# A nanobody against a Curtobacterium UPF0102 protein

The surface covered by this nanobody comprised a helix bearing both nonpolar and charged side chains, a neighbouring strand, nearby loops and the end of the chain. It belonged to the target, UPF0102 protein EDF64_104345 from Curtobacterium.

Target sequence: MEQTPLRNGSLGRFGEDRAAEWLEERGFRLVERNWRCARGEVDIIAWHSCTLVFIEVKTRSGISTGHPFEAITASKMSRLRRLVPAWFDDHPEVSARAVRIDAVAVHVDGDRVVVEHLEGVR

Starting nanobody: EVQLQASGGGLVQAGGSLRLSCAASGSILSIDVIAWYRQSPGKERELVAKSYDGTTTYADSVKGRFTISNDAAKNTVDLQMNSLKPEDTAVYYCNALLYIDVGGIDGWAGVWGQGTQVTVSS

Predicted structure:
């Protein structure tokens, strides 16, 4: 079979799958993926120990190797910050004494995949 | 270190009114989701009223009789209960998703207040 690049324009879905696998290998227990509401979408929601973690996944292809977590700006934090209460509004039975937002960057270069994780974005 | 204190319960005749108050204390930056629940003996806790992003939601059994209000300056949320019925007898609990600052780290905490008894006699 000849080498086929990522098809169907789903680079983001491929990266999200890799991020989910990477997180599970490191002790995260996934609760939900691609949760949507009127205000936006959260890519991955997972328990890490006793903390409920809301995770944004960024997938890039090629040689973009700059400062991946510099893209976690005040505006991105503001967007994610609005989504956390929205999720709890939709899940009133869930109790979490600690809640955090993380970012995961997935870099795809041909067959190579590199994952970077930033715990506790501000 | 953050706390919720519920108060205002008591004994009242059917048709009467009570005002419950829930006060949040600690290093709170905002109160993002607020809810009142109630629980009668031998029954599961049920949602009574919820406030999120300027929108309120009420259980069908209390619509038109109960009203949530809040005072962001005092970090309090009240539940005004009118036209009380014997079936409203329960322990009432407040619950909130608080946005907090602990040692320079921002995050959320889901917190429950202690219950306050409401008893409605015929």
């Amino acid at each position: 079979m000849e080498q086929t690049p990522l098809r169907n324009g789903s680079l983001g879905r491929f990266g999200e799958d890799r991020a989910a696998e990477w997180l599970e290998e490191r002790g995260f227990r996934l609760v939900e993926r691609n949760w949507r509401c009127a205000r936006g979408e959260v890519d991955i929601i997972a328990w890490h120990s006793c903390t409920l973690v809301f995770i944004e996944v960024k997938t890039r292809s090629g040689i973009s190797t700059g400062h991946p977590f510099e893209a976690i700006t005040a505006s991105k934090m503001s967007r994610l910050r609005r989504l956390v209460p929205a999720w709890f509004d939709d899940h009133p039975e869930v109790s979490a004494r600690a809640v955090r937002i993380d970012a995961v960057a997935v870099h795809v270069d041909g067959d190579r995949v590199v994952v970077e994780h930033l715990e506790g974005v501000r | 270190e953050v706390q919720l204190q519920a108060s205002g319960g008591g004994l009242v005749q059917a048709g009467g009114s009570l005002r419950l108050s829930c006060a949040a204390s600690g290093s709170i930056l905002s109160i993002d989701v607020i809810a009142w629940y109630r629980q009668s003996p031998g029954k599961e806790r049920e949602l009574v009223a919820k406030s999120y992003d300027g929108t309120t939601t009420y259980a069908d059994s209390v619509k038109g009789r109960f009203t949530i209000s809040n005072d962001a300056a005092k970090n309090t949320v009240d539940l005004q209960m009118n036209s009380l019925k014997p079936e409203d007898t329960a322990v009432y609990y407040c619950n909130a998703l608080l946005y907090i600052d602990v040692g320079g780290i921002d995050g959320w905490a889901g917190v429950w207040g202690q219950g306050t008894q409401v008893t409605v006699s015929s």

All structures and effects on binding were computed, not measured. Each variant was made from the best design so far, called the template, and compared with it. Numbering runs sequentially along each chain, and edited residues are always the binder's.

## p.Ala109Tyr

Ala109, in CDR3, grazed target Ala96 and Arg97. Applied to this binder, p.Ala109Tyr yielded looser predicted binding. The ring added no firm contact, although binder Gly110 gained a backbone hydrogen bond with target Arg97. The contacts left the decline unexplained.

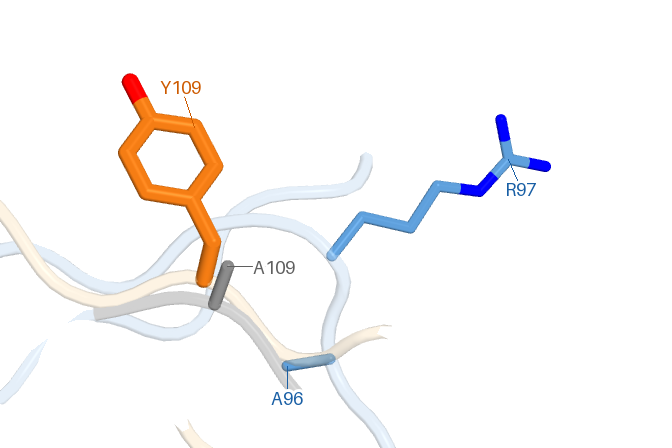
The p.Ala109Tyr edit, with the old side chain gray, the new one orange, and target Ala96 and Arg97 blue. Throughout, dashed lines are the polar contacts of just the one model drawn; a bond that most other predictions lack is treated as absent in the text.

## p.Ser30Gly

Ser30, in CDR1, had no lasting target contact. Predicted binding by the p.Ser30Gly variant far surpassed that of the template, which it replaced. Glycine made no lasting contact either, but binder Ile105 now rested against target Gly120, suggesting an indirect effect.

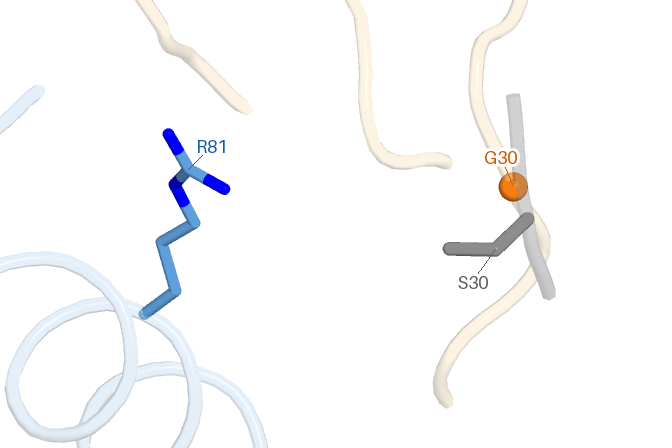
The p.Ser30Gly edit with target Arg81.

## p.Asp106Asn + p.Gly107Leu + p.Val111Thr

In CDR3, Asp106 brushed target Arg100, Val121 and Arg122, Gly107 skimmed target Val99, and Val111 had no steady partner. Modelled binding under these edits was severely impaired. The binder could not be placed reliably, and no single edit could be blamed.

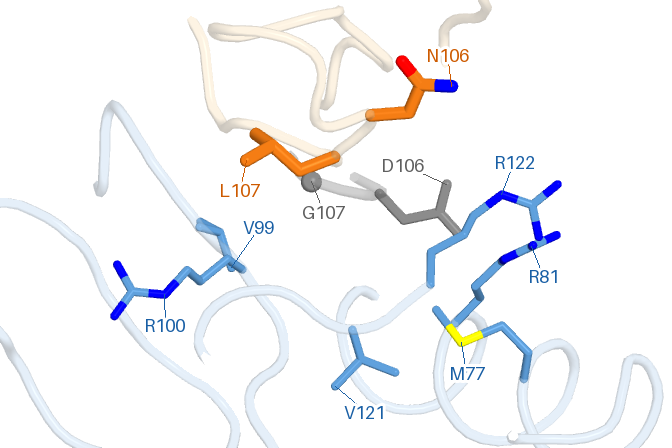
The p.Asp106Asn + p.Gly107Leu edits on the template's pose, with target Val99, Arg100, Val121 and Arg122.

## p.Leu97Gln

Leu97, in CDR3, lay against target Pro85 and Phe88. For predicted binding, p.Leu97Gln was very harmful. No dependable arrangement emerged, probably because a polar amide suited this nonpolar patch poorly.

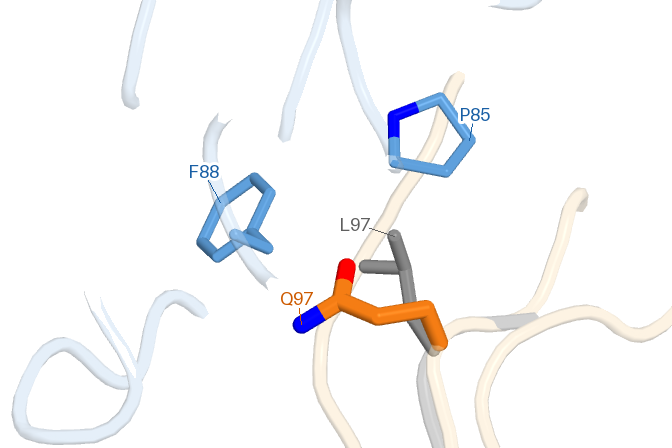
The p.Leu97Gln edit on the template's pose, with target Pro85 and Phe88.

## p.Asp53Lys

Asp53, in CDR2, formed a salt bridge with target Arg39. The p.Asp53Lys form was predicted to grip far less tightly. Its placement was uncertain, but reversing the charge presumably exchanged attraction for repulsion.

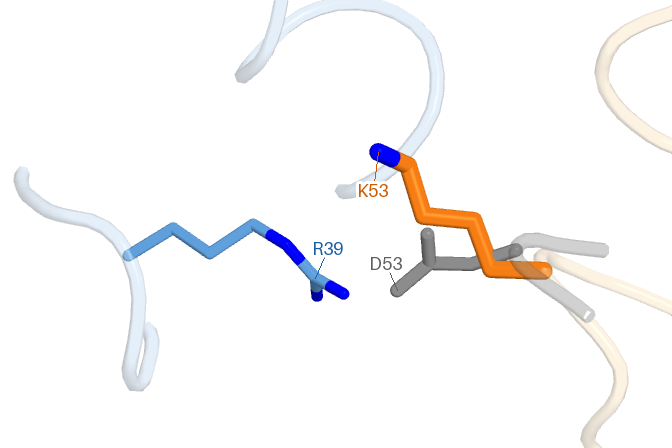
The p.Asp53Lys edit with target Arg39.

## p.Tyr52Leu

Tyr52, in CDR2, hydrogen-bonded to target Arg39 and covered Pro85, Ala86 and Asp89 on the target helix. The p.Tyr52Leu edit amounted to a large downgrade in computed binding. Leucine kept only target Pro85 and Asp89, and binder Tyr99 lost its hydrogen bond to target Arg81. Nonpolar bulk apparently could not replace tyrosine's flat ring and reach.

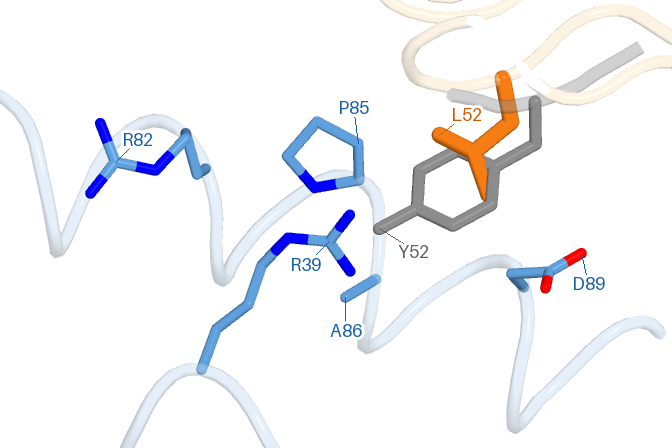
The p.Tyr52Leu edit with target Arg39, Pro85, Ala86 and Asp89.

## p.Tyr52Ala

Here the same tyrosine, spanning target Arg39 and the helix, was cut back to a methyl group. This yielded a far looser predicted binder. Alanine reached only target Asp89. Binder Lys50 lost its salt bridge to that residue, and binder Leu97 left target Pro85. New contacts elsewhere, including hydrogen bonds to the target backbone at Phe88 and Arg97, did not compensate. The ring may therefore have helped position its neighbours.

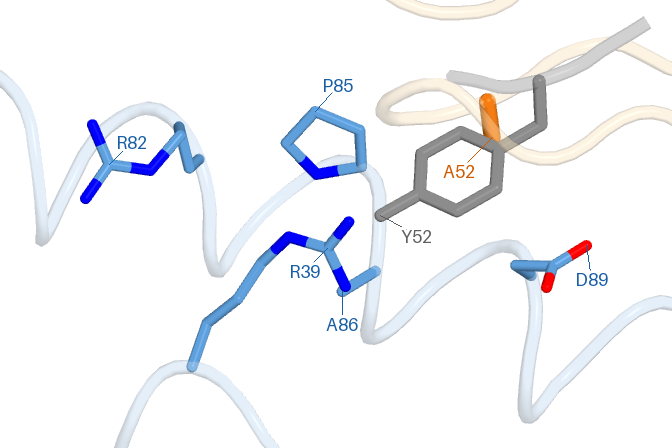
The p.Tyr52Ala edit with target Arg39, Pro85, Ala86 and Asp89.

## p.Ala109Val

Ala109 only lightly touched target Ala96 and Arg97. Predicted binding by the p.Ala109Val variant trailed far behind the template's. Valine's contacts were equally faint and offered no explanation. Since tyrosine also lost, a small side chain may have fitted best between binder Trp108 and Gly110, both bonded to the target backbone.

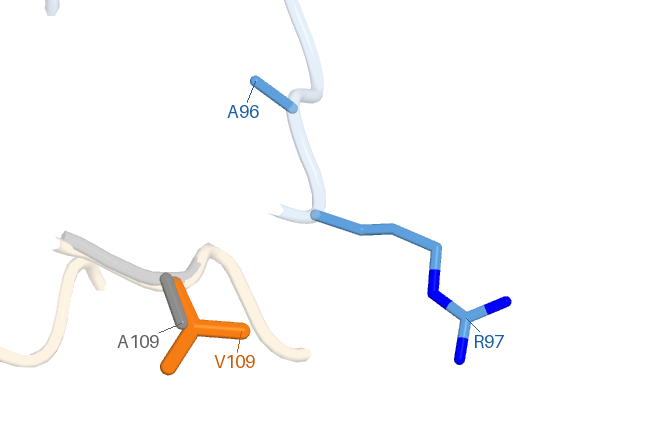
The p.Ala109Val edit with target Ala96 and Arg97.

## p.Lys50Asn + p.Tyr52Lys + p.Leu97Phe

Lys50, in CDR2, paired with target Asp89, Tyr52 spanned target Arg39 and the helix, and Leu97 met target Pro85 and Phe88. Computed binding under these edits was greatly impaired, with no trustworthy docking arrangement. Disturbing charge and shape together probably spoiled the fit to the helix.

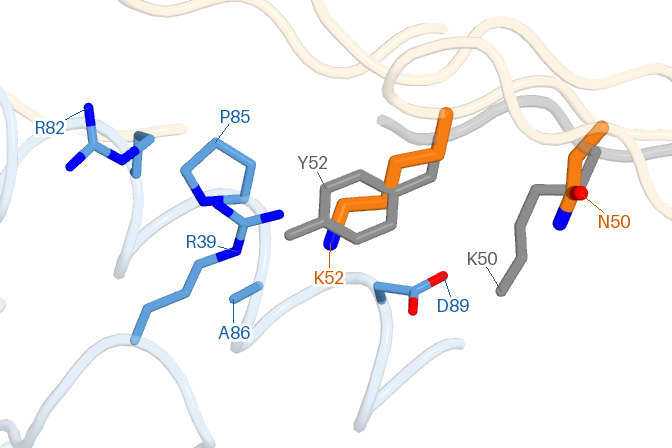
The p.Lys50Asn + p.Tyr52Lys edits on the template's pose, with target Arg39, Pro85 and Asp89.

## p.Asp53Trp

Asp53 supplied the countercharge to target Arg39. For modelled binding, p.Asp53Trp was very harmful. Tryptophan lay instead on target Arg82 and Pro85. Binder Tyr52 and Gly110 gained hydrogen bonds, while binder Tyr99 lost its bond to target Arg81. As with lysine, the missing salt bridge was the likely cost.

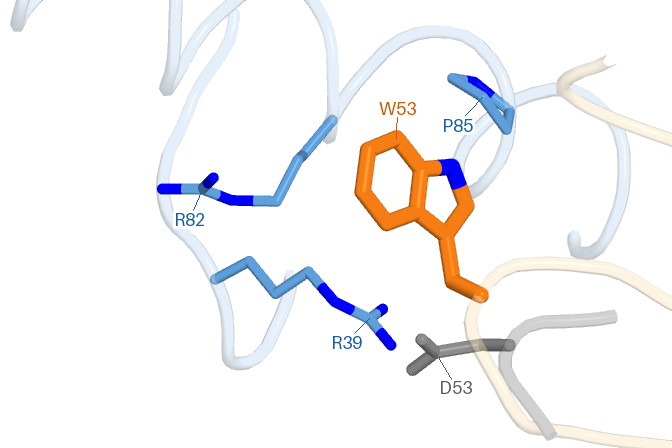
The p.Asp53Trp edit with target Arg39, Arg82 and Pro85.

## p.Asp53Val + p.Asp106Glu + p.Trp108Ile

Asp53 paired with target Arg39, and Asp106 grazed the target's tail. Trp108, in CDR3, nestled among target Arg81, Val84, Val99 and Ile101. The edited form was expected to grip far less tightly. Its position was unresolved. Losing either the charge or the large ring could have mattered.

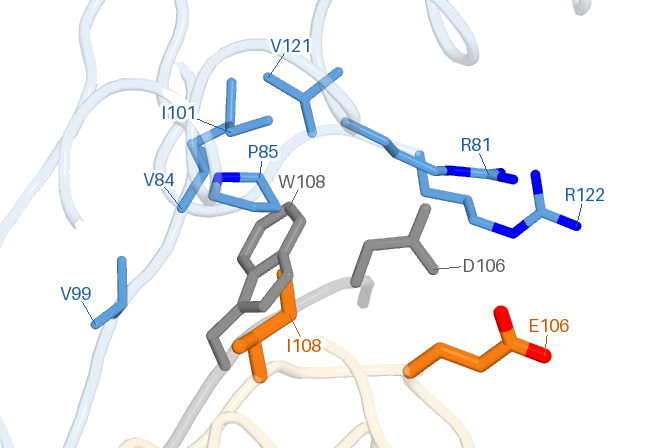
The p.Asp106Glu + p.Trp108Ile edits on the template's pose, with target Arg81, Val84, Val99, Ile101 and Arg122.

## p.Tyr52Glu + p.Tyr99Leu + p.Gly110Asp

Tyr52 covered the target helix. In CDR3, Tyr99 engaged target Arg81, and Gly110 shared a backbone hydrogen bond with target Ala96. Together, the edits were a major downgrade to predicted binding, leaving no reliable complex. An acid near target Asp89 may have been repelled, though the effects could not be separated.

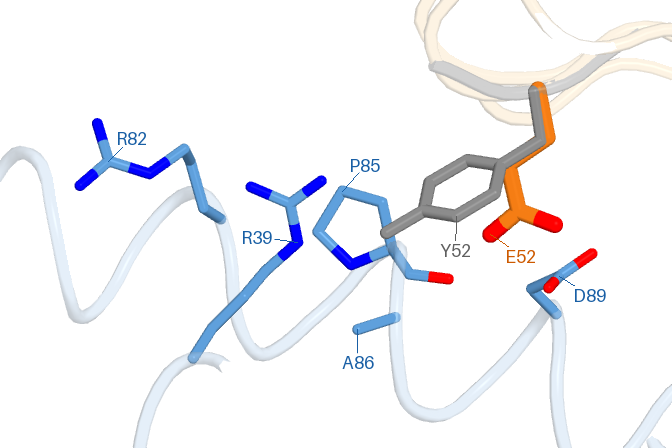
The p.Tyr52Glu edit on the template's pose, with target Arg39, Pro85 and Asp89.

## p.Tyr52Pro

Tyr52 touched target Arg39, Pro85, Ala86 and Asp89. Applied here, p.Tyr52Pro yielded a far looser modelled binder. Like alanine, proline kept only target Asp89, while binder Lys50 lost its salt bridge and binder Leu97 left target Pro85. The resemblance pointed to the missing tyrosine more than to proline's rigidity.

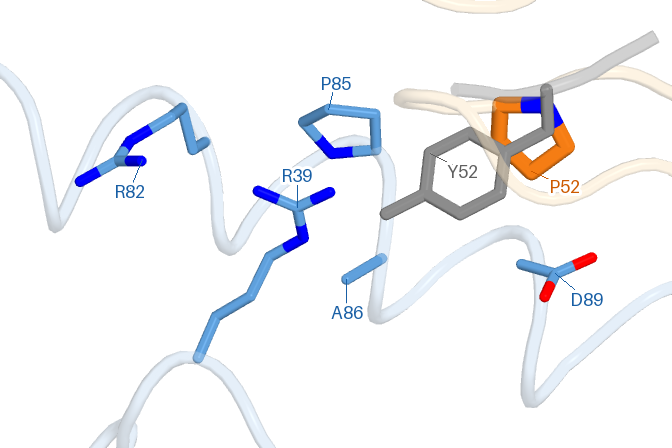
The p.Tyr52Pro edit with target Arg39, Pro85, Ala86 and Asp89.

## p.Tyr99Ala

Tyr99 leaned on target Arg81 and hydrogen-bonded to it. Predicted binding by the p.Tyr99Ala variant trailed the template's. Alanine had no lasting contact. Binder Asp106 now met target Arg81, and binder Tyr37 and Trp112 bonded to target Pro92 and Ser95, respectively, perhaps cushioning the loss of the ring.

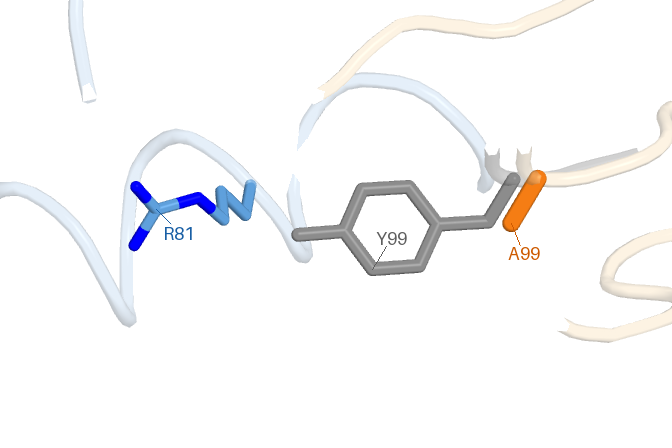
The p.Tyr99Ala edit with target Arg81.

## p.Trp108Gly

Trp108 bridged the target's helix and strand, its backbone hydrogen-bonded to target Val99. Computed binding under p.Trp108Gly was severely impaired. The binder found no convincing position, suggesting that the broad indole ring had anchored CDR3 on this largely nonpolar surface.

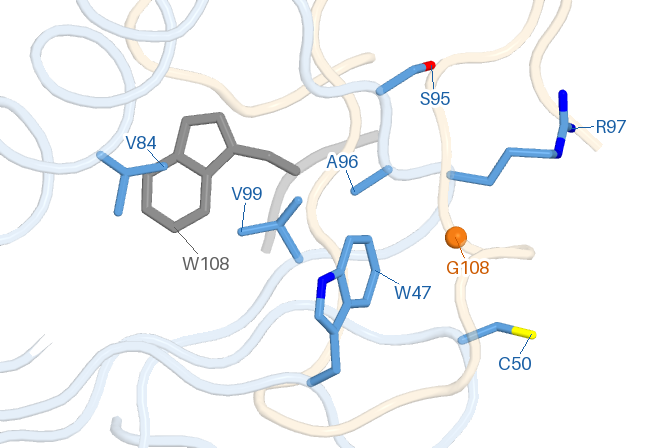
The p.Trp108Gly edit on the template's pose, with target Val84, Ala96, Arg97 and Val99.

## p.Asp106Tyr

Asp106 had only glancing contact with target Arg100, Val121 and Arg122. For predicted binding, p.Asp106Tyr was beneficial, and it joined p.Ser30Gly in the template. Tyrosine lay against target Arg122 and formed a backbone hydrogen bond with target Val121. Aromatic rings pack well against arginine, and this hold on the tail probably outweighed the hydrogen bonds lost by binder Tyr99 and Gly110 as other contacts shifted.

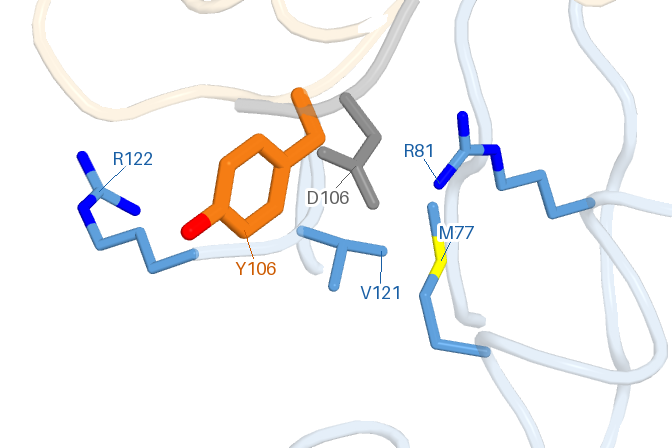
The p.Asp106Tyr edit with target Met77, Arg81, Val121 and Arg122.

## p.Gly30Ser + p.Val33Ile + p.Asp101Leu

In CDR1, Gly30 grazed target Arg81 and Val33 rested on target Pro85, while Asp101 in CDR3 had no steady partner. The edited form was predicted to grip more tightly and became the template. The restored serine hydrogen-bonded to target Arg81, isoleucine spread across target Pro85, Phe88 and Asp89, and leucine made no lasting contact. Fuller coverage of the helix was a plausible cause, but no edit could be credited alone.

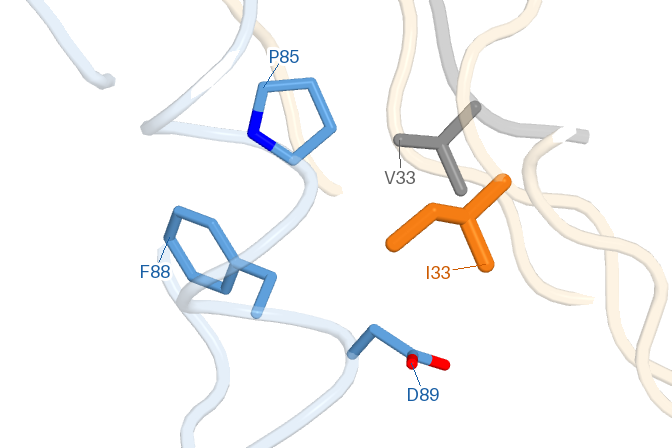
The p.Val33Ile edit with target Pro85, Phe88 and Asp89.

## The resulting design: p.Val33Ile + p.Asp101Leu + p.Asp106Tyr

This last template was the best overall, with a confidently modelled interface and far better predicted binding than the start. Binder position 30 had returned to serine.

Final sequence: EVQLQASGGGLVQAGGSLRLSCAASGSILSIDIIAWYRQSPGKERELVAKSYDGTTTYADSVKGRFTISNDAAKNTVDLQMNSLKPEDTAVYYCNALLYILVGGIYGWAGVWGQGTQVTVSS

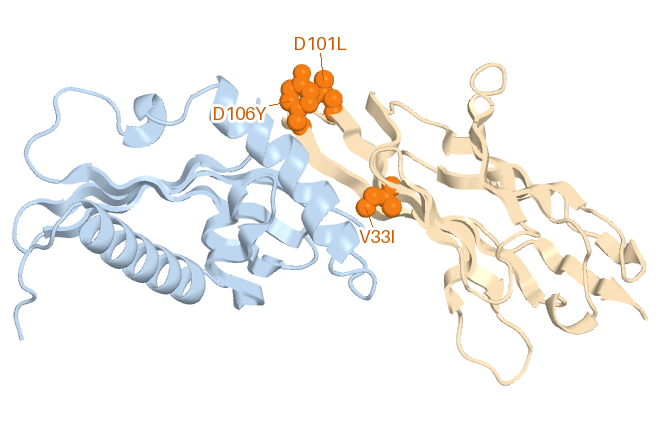
The final complex, with the target pale blue, the binder pale orange and side chains differing from the start as orange spheres.

## What this target wanted from a binder

The predictions favored an aromatic and nonpolar core on the binder: Trp108 between the target's helix and strand, Tyr52 across the helix, and Leu97 on target Pro85 and Phe88. Isoleucine at binder position 33 shared that patch, though it was never tested alone. Around this core, they favored binder Asp53 opposite target Arg39, and binder Tyr99 and Tyr106 against target Arg81 and Arg122, respectively. Binder Lys50 remained paired with target Asp89, but its contribution was not isolated.

They disfavored replacing the binder's Tyr52 or Tyr99 with smaller residues, stripping Trp108 of its ring, making Leu97 polar, removing the negative charge of Asp53, and enlarging Ala109.